The target was acylphosphatase, with the sequence: MFIYFPFRFSSLLLVLFTLSMGSLKLLSTEFEVYGIVQGVFFRKYTQQEATRLGLKGWCMNTQAGTVKGVLEGDANKVADMKTWLQTKGSPQSRIDKTEFKNEKEIQKLTFDDFKIKR

The starting binder had the sequence: MTRMERLEAEARRIARRYARRYRGRLRRLRRRYGLSDFEMSRLKLKVAFEAQAEFLGRYGRLIRSRRELNELEDIIGDELAKI

Predicted complex (target, then binder):
Amino acid sequence: MFIYFPFRFSSLLLVLFTLSMGSLKLLSTEFEVYGIVQGVFFRKYTQQEATRLGLKGWCMNTQAGTVKGVLEGDANKVADMKTWLQTKGSPQSRIDKTEFKNEKEIQKLTFDDFKIKR
Amino acid sequence: MTRMERLEAEARRIARRYARRYRGRLRRLRRRYGLSDFEMSRLKLKVAFEAQAEFLGRYGRLIRSRRELNELEDIIGDELAKI
């Protein structure tokens, strides 16, 4: 710990500094959710949760019966949304698994809201 | 009128009835408790779910594909989002 910071930091100061460093990172990830996720308002609940977290992107139903999409935003909020997509979803959904791929750091957002594609 | 056109019309009719039934109640709850846009959106989706449950109870056997189900879900959700 002290090797990374030539100045002696208190535990609170280190936590605040680390949190500040984390909030500067934007991520993009693709997702696909498997299970009972169509006909249960999953896309609308996804849009509401992503919007609440300040995330951008889109989601859509697939012909395979899944929901897929893209998330962009603050790394900490993307992590929260990934947990929601793995464990919660809409009230009547059953999430069997969720896949994430092509996760990458981005320098700026490419979407201005979170949309449901139809 | 095709089967799907009739299903769409019935989905709208049911959703609009639920919208009329609950719009005043939702507005009163918002005023009384200072509900956020997020909280209001959750309540509207709960009403949409109830409307869809009634619709599927009456007409679900006539739905032939996941695509049709998804279109009918969209109709019901969009009607309830307006309130």

All structures and changes in binding described here were predicted, and none was measured.

Our model estimated that N70Y with E73Y greatly diminished binding relative to the baseline, the best design so far and initially the starting one. In the binder's third helix, N70 had hydrogen-bonded to target Q38 and N61, while E73 had hydrogen-bonded to the backbone of the target's G39–V40–F41 loop and formed a salt bridge with target R43. The variant could not be placed reliably, perhaps because bulky, uncharged rings suited this polar site poorly.

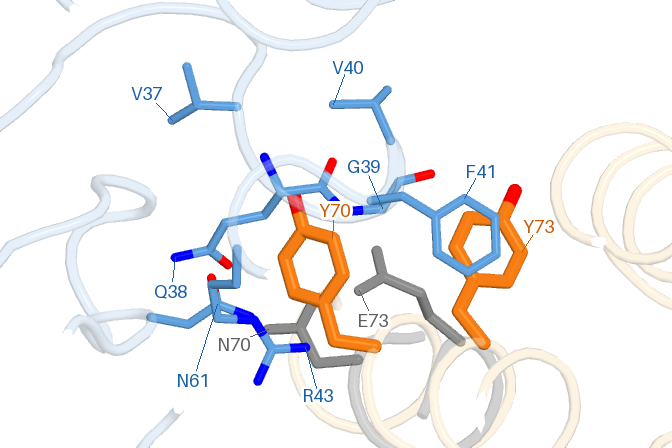
N70Y and E73Y overlaid on the baseline pose near target Q38, F41, R43 and N61, with old side chains gray, new ones orange and target residues blue. The close-ups each come from a single predicted structure, whose polar contacts are dashed; the text follows the consensus of the predictions, so the two can differ.

Computed for S41L, N70T and D78W together was much weaker binding, with no dependable pose. Binder S41, in the second helix, had contacted target Q48, and binder D78 had formed salt bridges with target K44 and R118. Tryptophan could not supply that charge and threonine may have been too short to replace N70, but the effects were not separable.

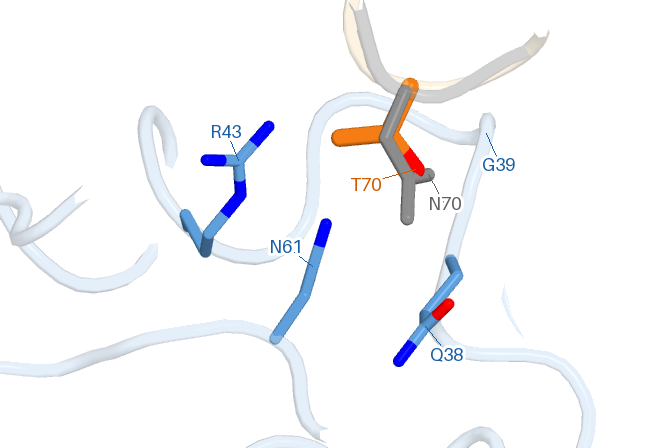
N70T overlaid on the baseline pose near target Q38, G39, R43 and N61.

Per the run's predictions, K46F appeared to be neutral, and it was not retained. Lysine and phenylalanine at this second-helix position both only grazed target Y45, so the ring found little to pack against.

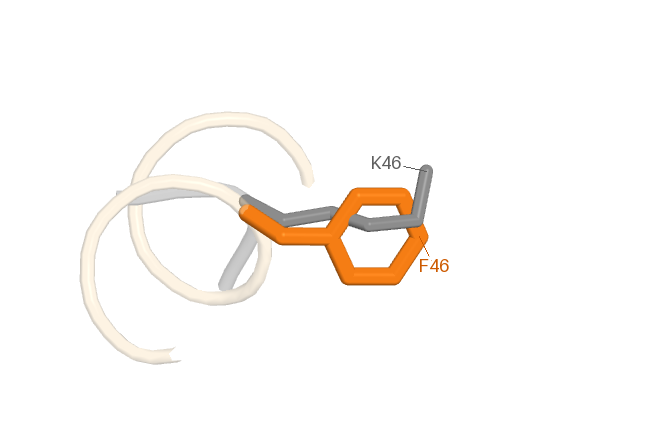
K46F, with no target residue close enough to be drawn.

Our model estimated that F38S, I76L and D78S together sharply diminished binding. Binder F38 had packed against target Q48 and R52, whereas binder I76 had only brushed target F41. No reliable complex emerged. Losing both the ring and the charge of binder D78 may have contributed.

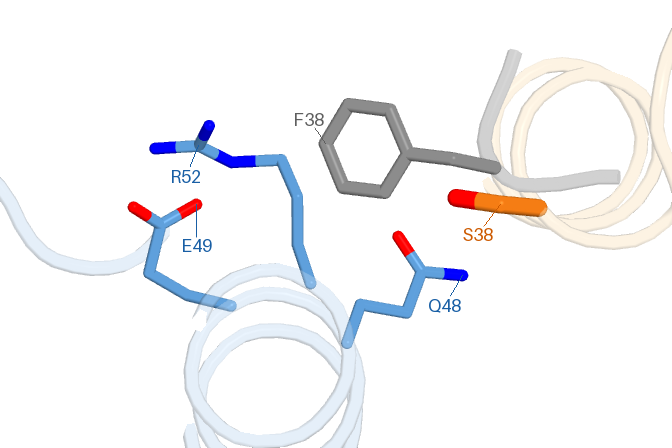
F38S near target Q48, E49 and R52.

Computed for K46E with R67I was tighter binding, and this variant became the baseline. Binder position 46 remained marginal to target Y45, and position 67 made no persistent contact before or after, so direct contacts did not explain the gain. A less positive binder may have better suited a site bearing target R43, K44 and R52.

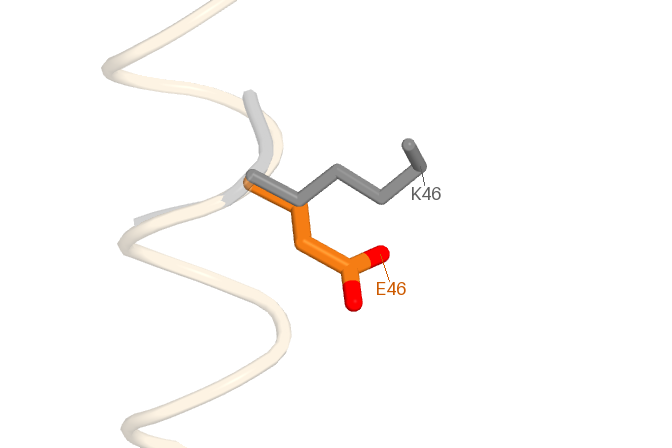
K46E, with no target residue near enough to be shown.

Per the run, F38Y with D78Q appeared to compromise predicted binding severely. The binder's tyrosine preserved the packing against target Q48 and R52, but its glutamine lost the salt bridges to target K44 and R118. Packing of binder S41 on target Q48 and binder D74 on target R118 also disappeared. The lost charge was a plausible cause, although it was not tested alone.

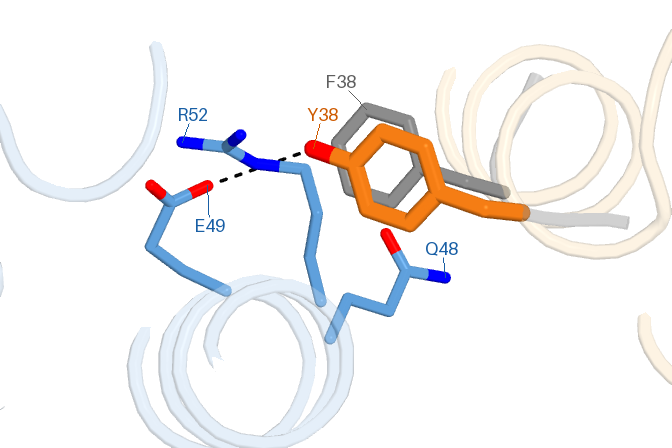
F38Y beside target Q48, E49 and R52.

Our model estimated that E73Q diminished binding. The binder's glutamine still packed against target G39 and F41 and hydrogen-bonded to their backbone, but it lost the bond to target V40 and the salt bridge with target R43. Binder N70 also released target N61. Because glutamine is nearly the same shape as glutamate, the result suggested that the carboxylate itself mattered.

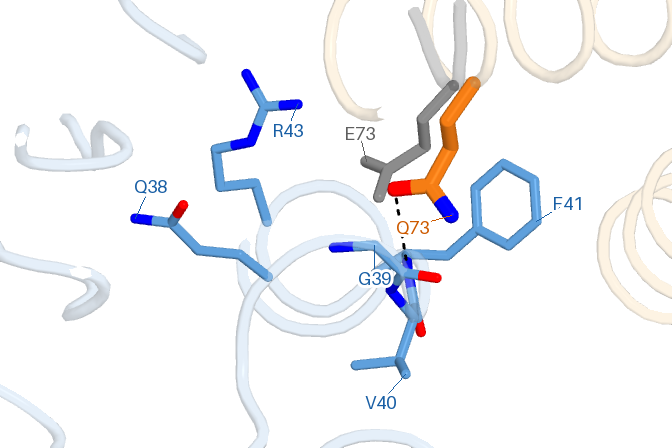
E73Q beside target residues Q38 to F41 and R43.

Computed for E73W was far weaker binding, and the binder no longer had a well-defined pose. Tryptophan could neither accept hydrogen bonds from the target loop as glutamate had nor pair with target R43. Its bulk probably explained why it fared worse than glutamine.

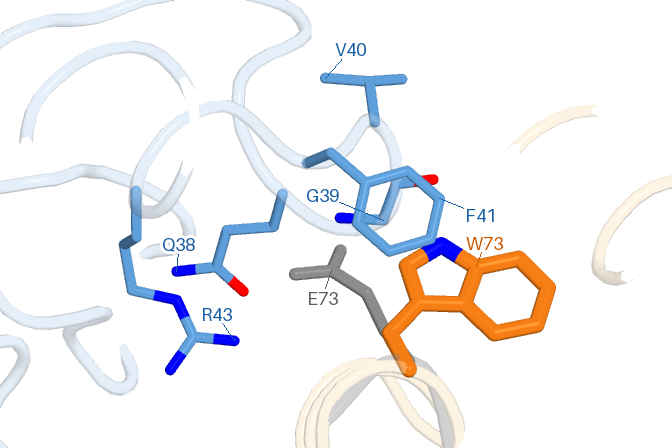
E73W overlaid on the baseline pose near target residues Q38 to F41 and R43.

Per the run's predictions, F38E with Q52F appeared to be neutral, and the baseline stood. Binder E38 kept contact with target R52 but not Q48. Binder Q52 had hydrogen-bonded to the backbone of target G39 and packed on target F41, whereas phenylalanine simply packed on both. Binder R42 lost its contact with target Y45 and traded its hydrogen bond to target Q48 for packing. The new ring may have offset these losses.

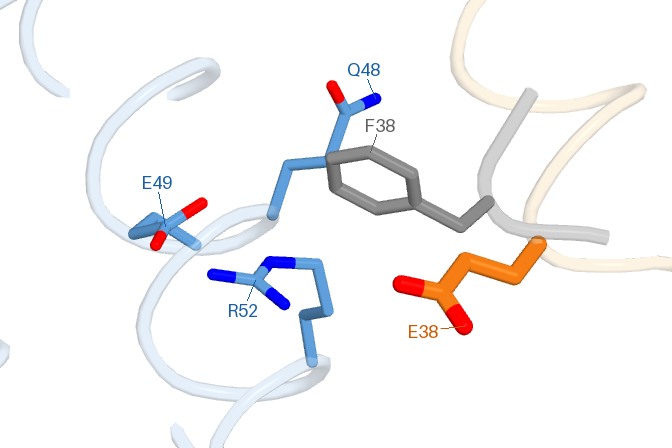
F38E near target Q48, E49 and R52.

Our model estimated that R42E with Q52F did not appreciably change binding, and neither substitution was kept. Binder R42 had packed on target Y45, hydrogen-bonded to target Q48 and formed a salt bridge with target E49, while glutamate only packed on Q48. Binder F52 again lay against target G39 and F41, binder F38 gained target T51, and binder S41 released target Q48. The arginine's polar contacts thus seemed dispensable in this setting.

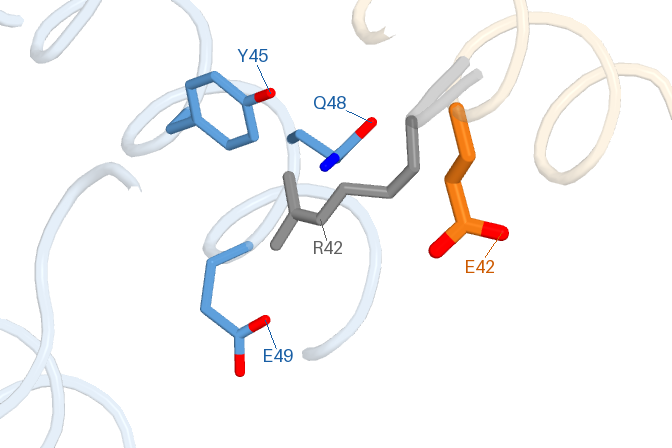
R42E near target Y45, Q48 and E49.

Computed for G77E was much weaker binding. The third-helix glycine had scarcely reached target F41 and K44, whereas glutamate packed on both and formed salt bridges with target K44 and R118. However, binder S41 and L45 stopped packing on target Q48, and binder R42 lost its salt bridge with target E49. A side chain added here may have pushed the second helix out of its preferred position.

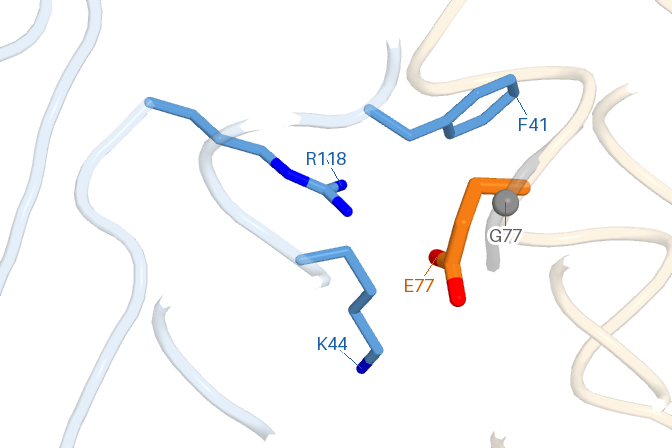
G77E beside target F41, K44 and R118.

Per the run, R42A appeared to boost predicted binding, and it entered the baseline. The binder's alanine only packed on target Q48, giving up the arginine's hydrogen bond there and its contacts with target Y45 and E49. Binder F38 gained target T51, while binder S41 and L45 lost their hold on target Q48. These changes did not readily explain the improvement, though the helix may have settled differently.

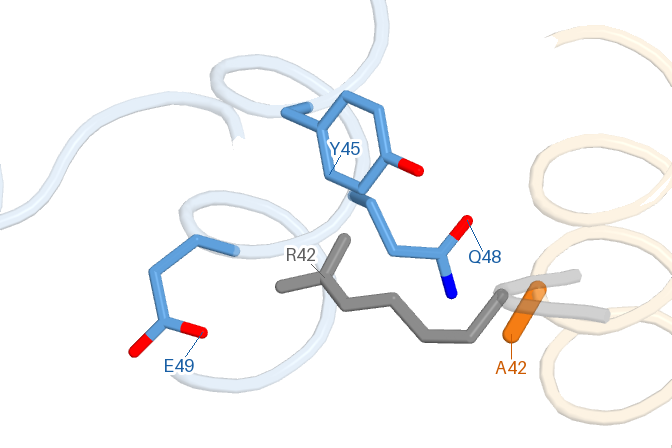
R42A near target Y45, Q48 and E49.

Our model estimated that A42I, L45V and E73R together greatly diminished binding, leaving no trustworthy pose. Binder L45 had packed against target F41, K44 and Y45, which the shorter valine might not reach, and both new second-helix residues were β-branched, which tends to destabilize helices. Arginine at binder position 73 would also have faced the like charge of target R43. Any of these could have contributed.

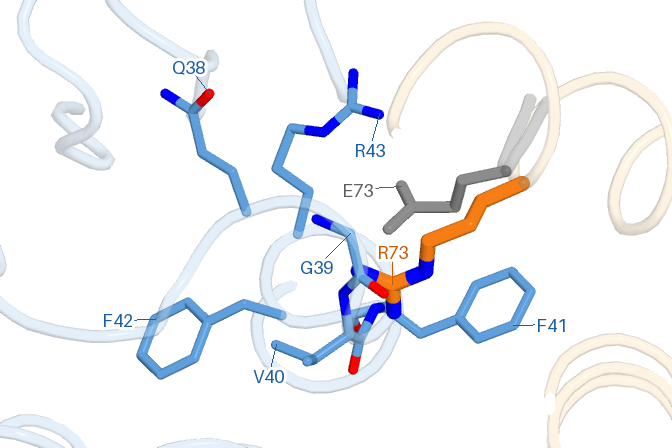
E73R overlaid on the baseline pose near target residues Q38 to R43.

Computed for L45M with Q52E was far weaker binding, with the binder's placement uncertain. Both positions had packed on target F41. Flexible methionine may have fitted less snugly than leucine, and glutamate, lacking a side-chain hydrogen-bond donor, may have been a poor partner for the backbone of target G39.

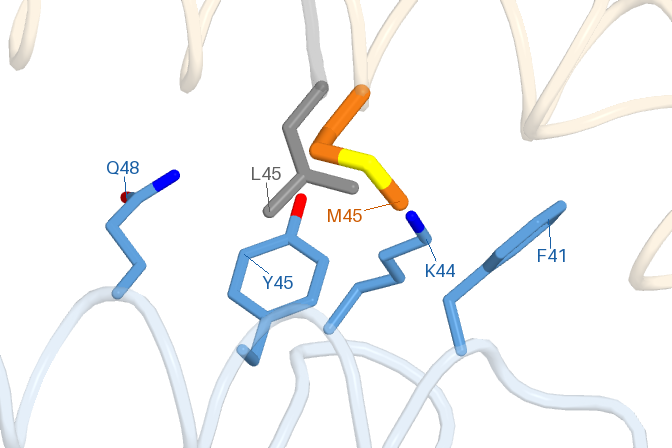
L45M beside target F41, K44, Y45 and Q48.

Per the run's predictions, E73V with I76P appeared to compromise binding severely, and no stable placement was found. Valine removed the binder carboxylate that had engaged the target loop and R43. Binder I76 had made only slight contact with target F41, but proline would be expected to distort the third helix.

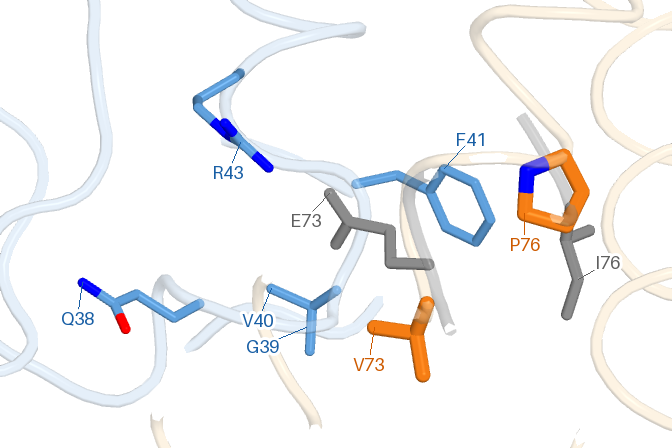
E73V and I76P near target residues Q38 to F41 and R43.

Our model estimated that A48L, R66L and N70H together sharply diminished binding. Binder A48 had packed on target F41, binder R66 had touched target G65 and hydrogen-bonded to the backbone of target Q63, and binder N70 had hydrogen-bonded to target Q38 and G39. The pose was unreliable, so crowding at positions 48 and 70 and the loss of hydrogen bonds remained only possible causes.

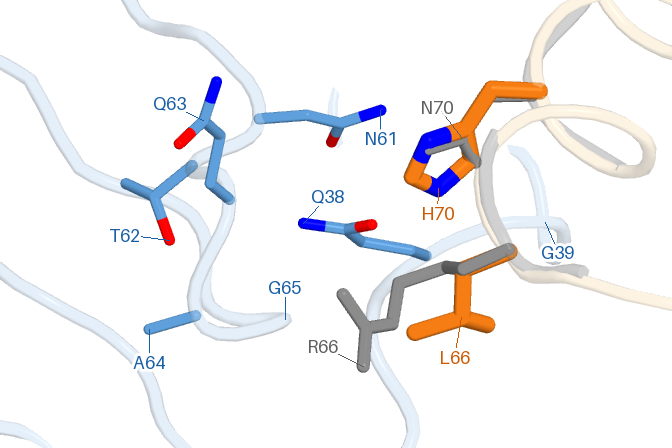
R66L and N70H overlaid on the baseline pose near target Q38, G39 and N61 to G65.

Computed for A42R, F49A and Q52N together was tighter binding, and all were adopted. Binder F49 had packed on target F41, P91 and Q92, whereas alanine lay against target Y45, and binder A53 now reached target Q92. Binder N52 kept the hydrogen bond to target G39 and the packing on target F41. The restored binder R42 packed on target Q48, though near the like charge of target R52. Binder S41 and L45 regained target Q48, while binder D74 and D78 lost contacts with target R118. Smaller side chains may have let the second helix sit closer, but no substitution could be credited individually.

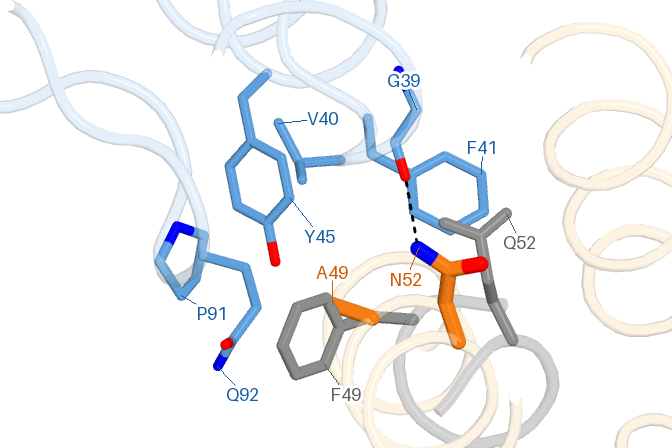
F49A and Q52N near target G39, V40, F41, Y45, P91 and Q92.

This variant was the best overall, with a confidently modelled interface and far stronger predicted binding than the start. It differed from the start by K46E, F49A, Q52N and R67I, and its sequence was: MTRMERLEAEARRIARRYARRYRGRLRRLRRRYGLSDFEMSRLKLEVAAEANAEFLGRYGRLIRSRIELNELEDIIGDELAKI

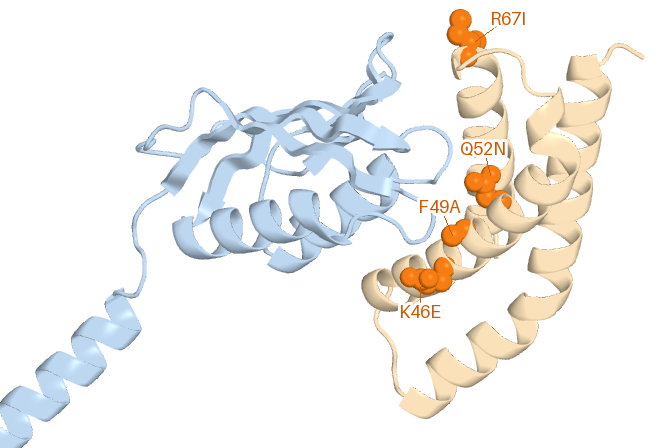
The final complex, with the target pale blue, the binder pale orange and side chains that differ from the start as orange spheres.

Overall, the predictions favored a binder that gripped the target's G39–V40–F41 loop from its second and third helices. The clearest requirement was glutamate at binder position 73, bonding to the loop backbone and pairing with target R43; even glutamine was predicted to weaken binding. Binder N70 supplied neighboring hydrogen bonds to target Q38, G39 and N61, although it was only ever replaced alongside other substitutions.

Target F41 was surrounded by binder L45, A48, N52 and I76, while binder F38, S41 and R42 covered target Q48. The favored arrangement combined leucine at binder position 45 with small residues at 48 and 49 and a short amide at 52. Position 42 accepted alanine or arginine depending on context, and removing positive charge at the peripheral positions 46 and 67 together accompanied a predicted gain.

The predictions argued against bulky or uncharged residues at binder position 73 and against replacing binder G77 with glutamate, despite the salt bridges it added. They also counseled caution with proline in the third helix and with replacing binder D78, although those changes were tested only in combination and D78 made no persistent contact in the final complex.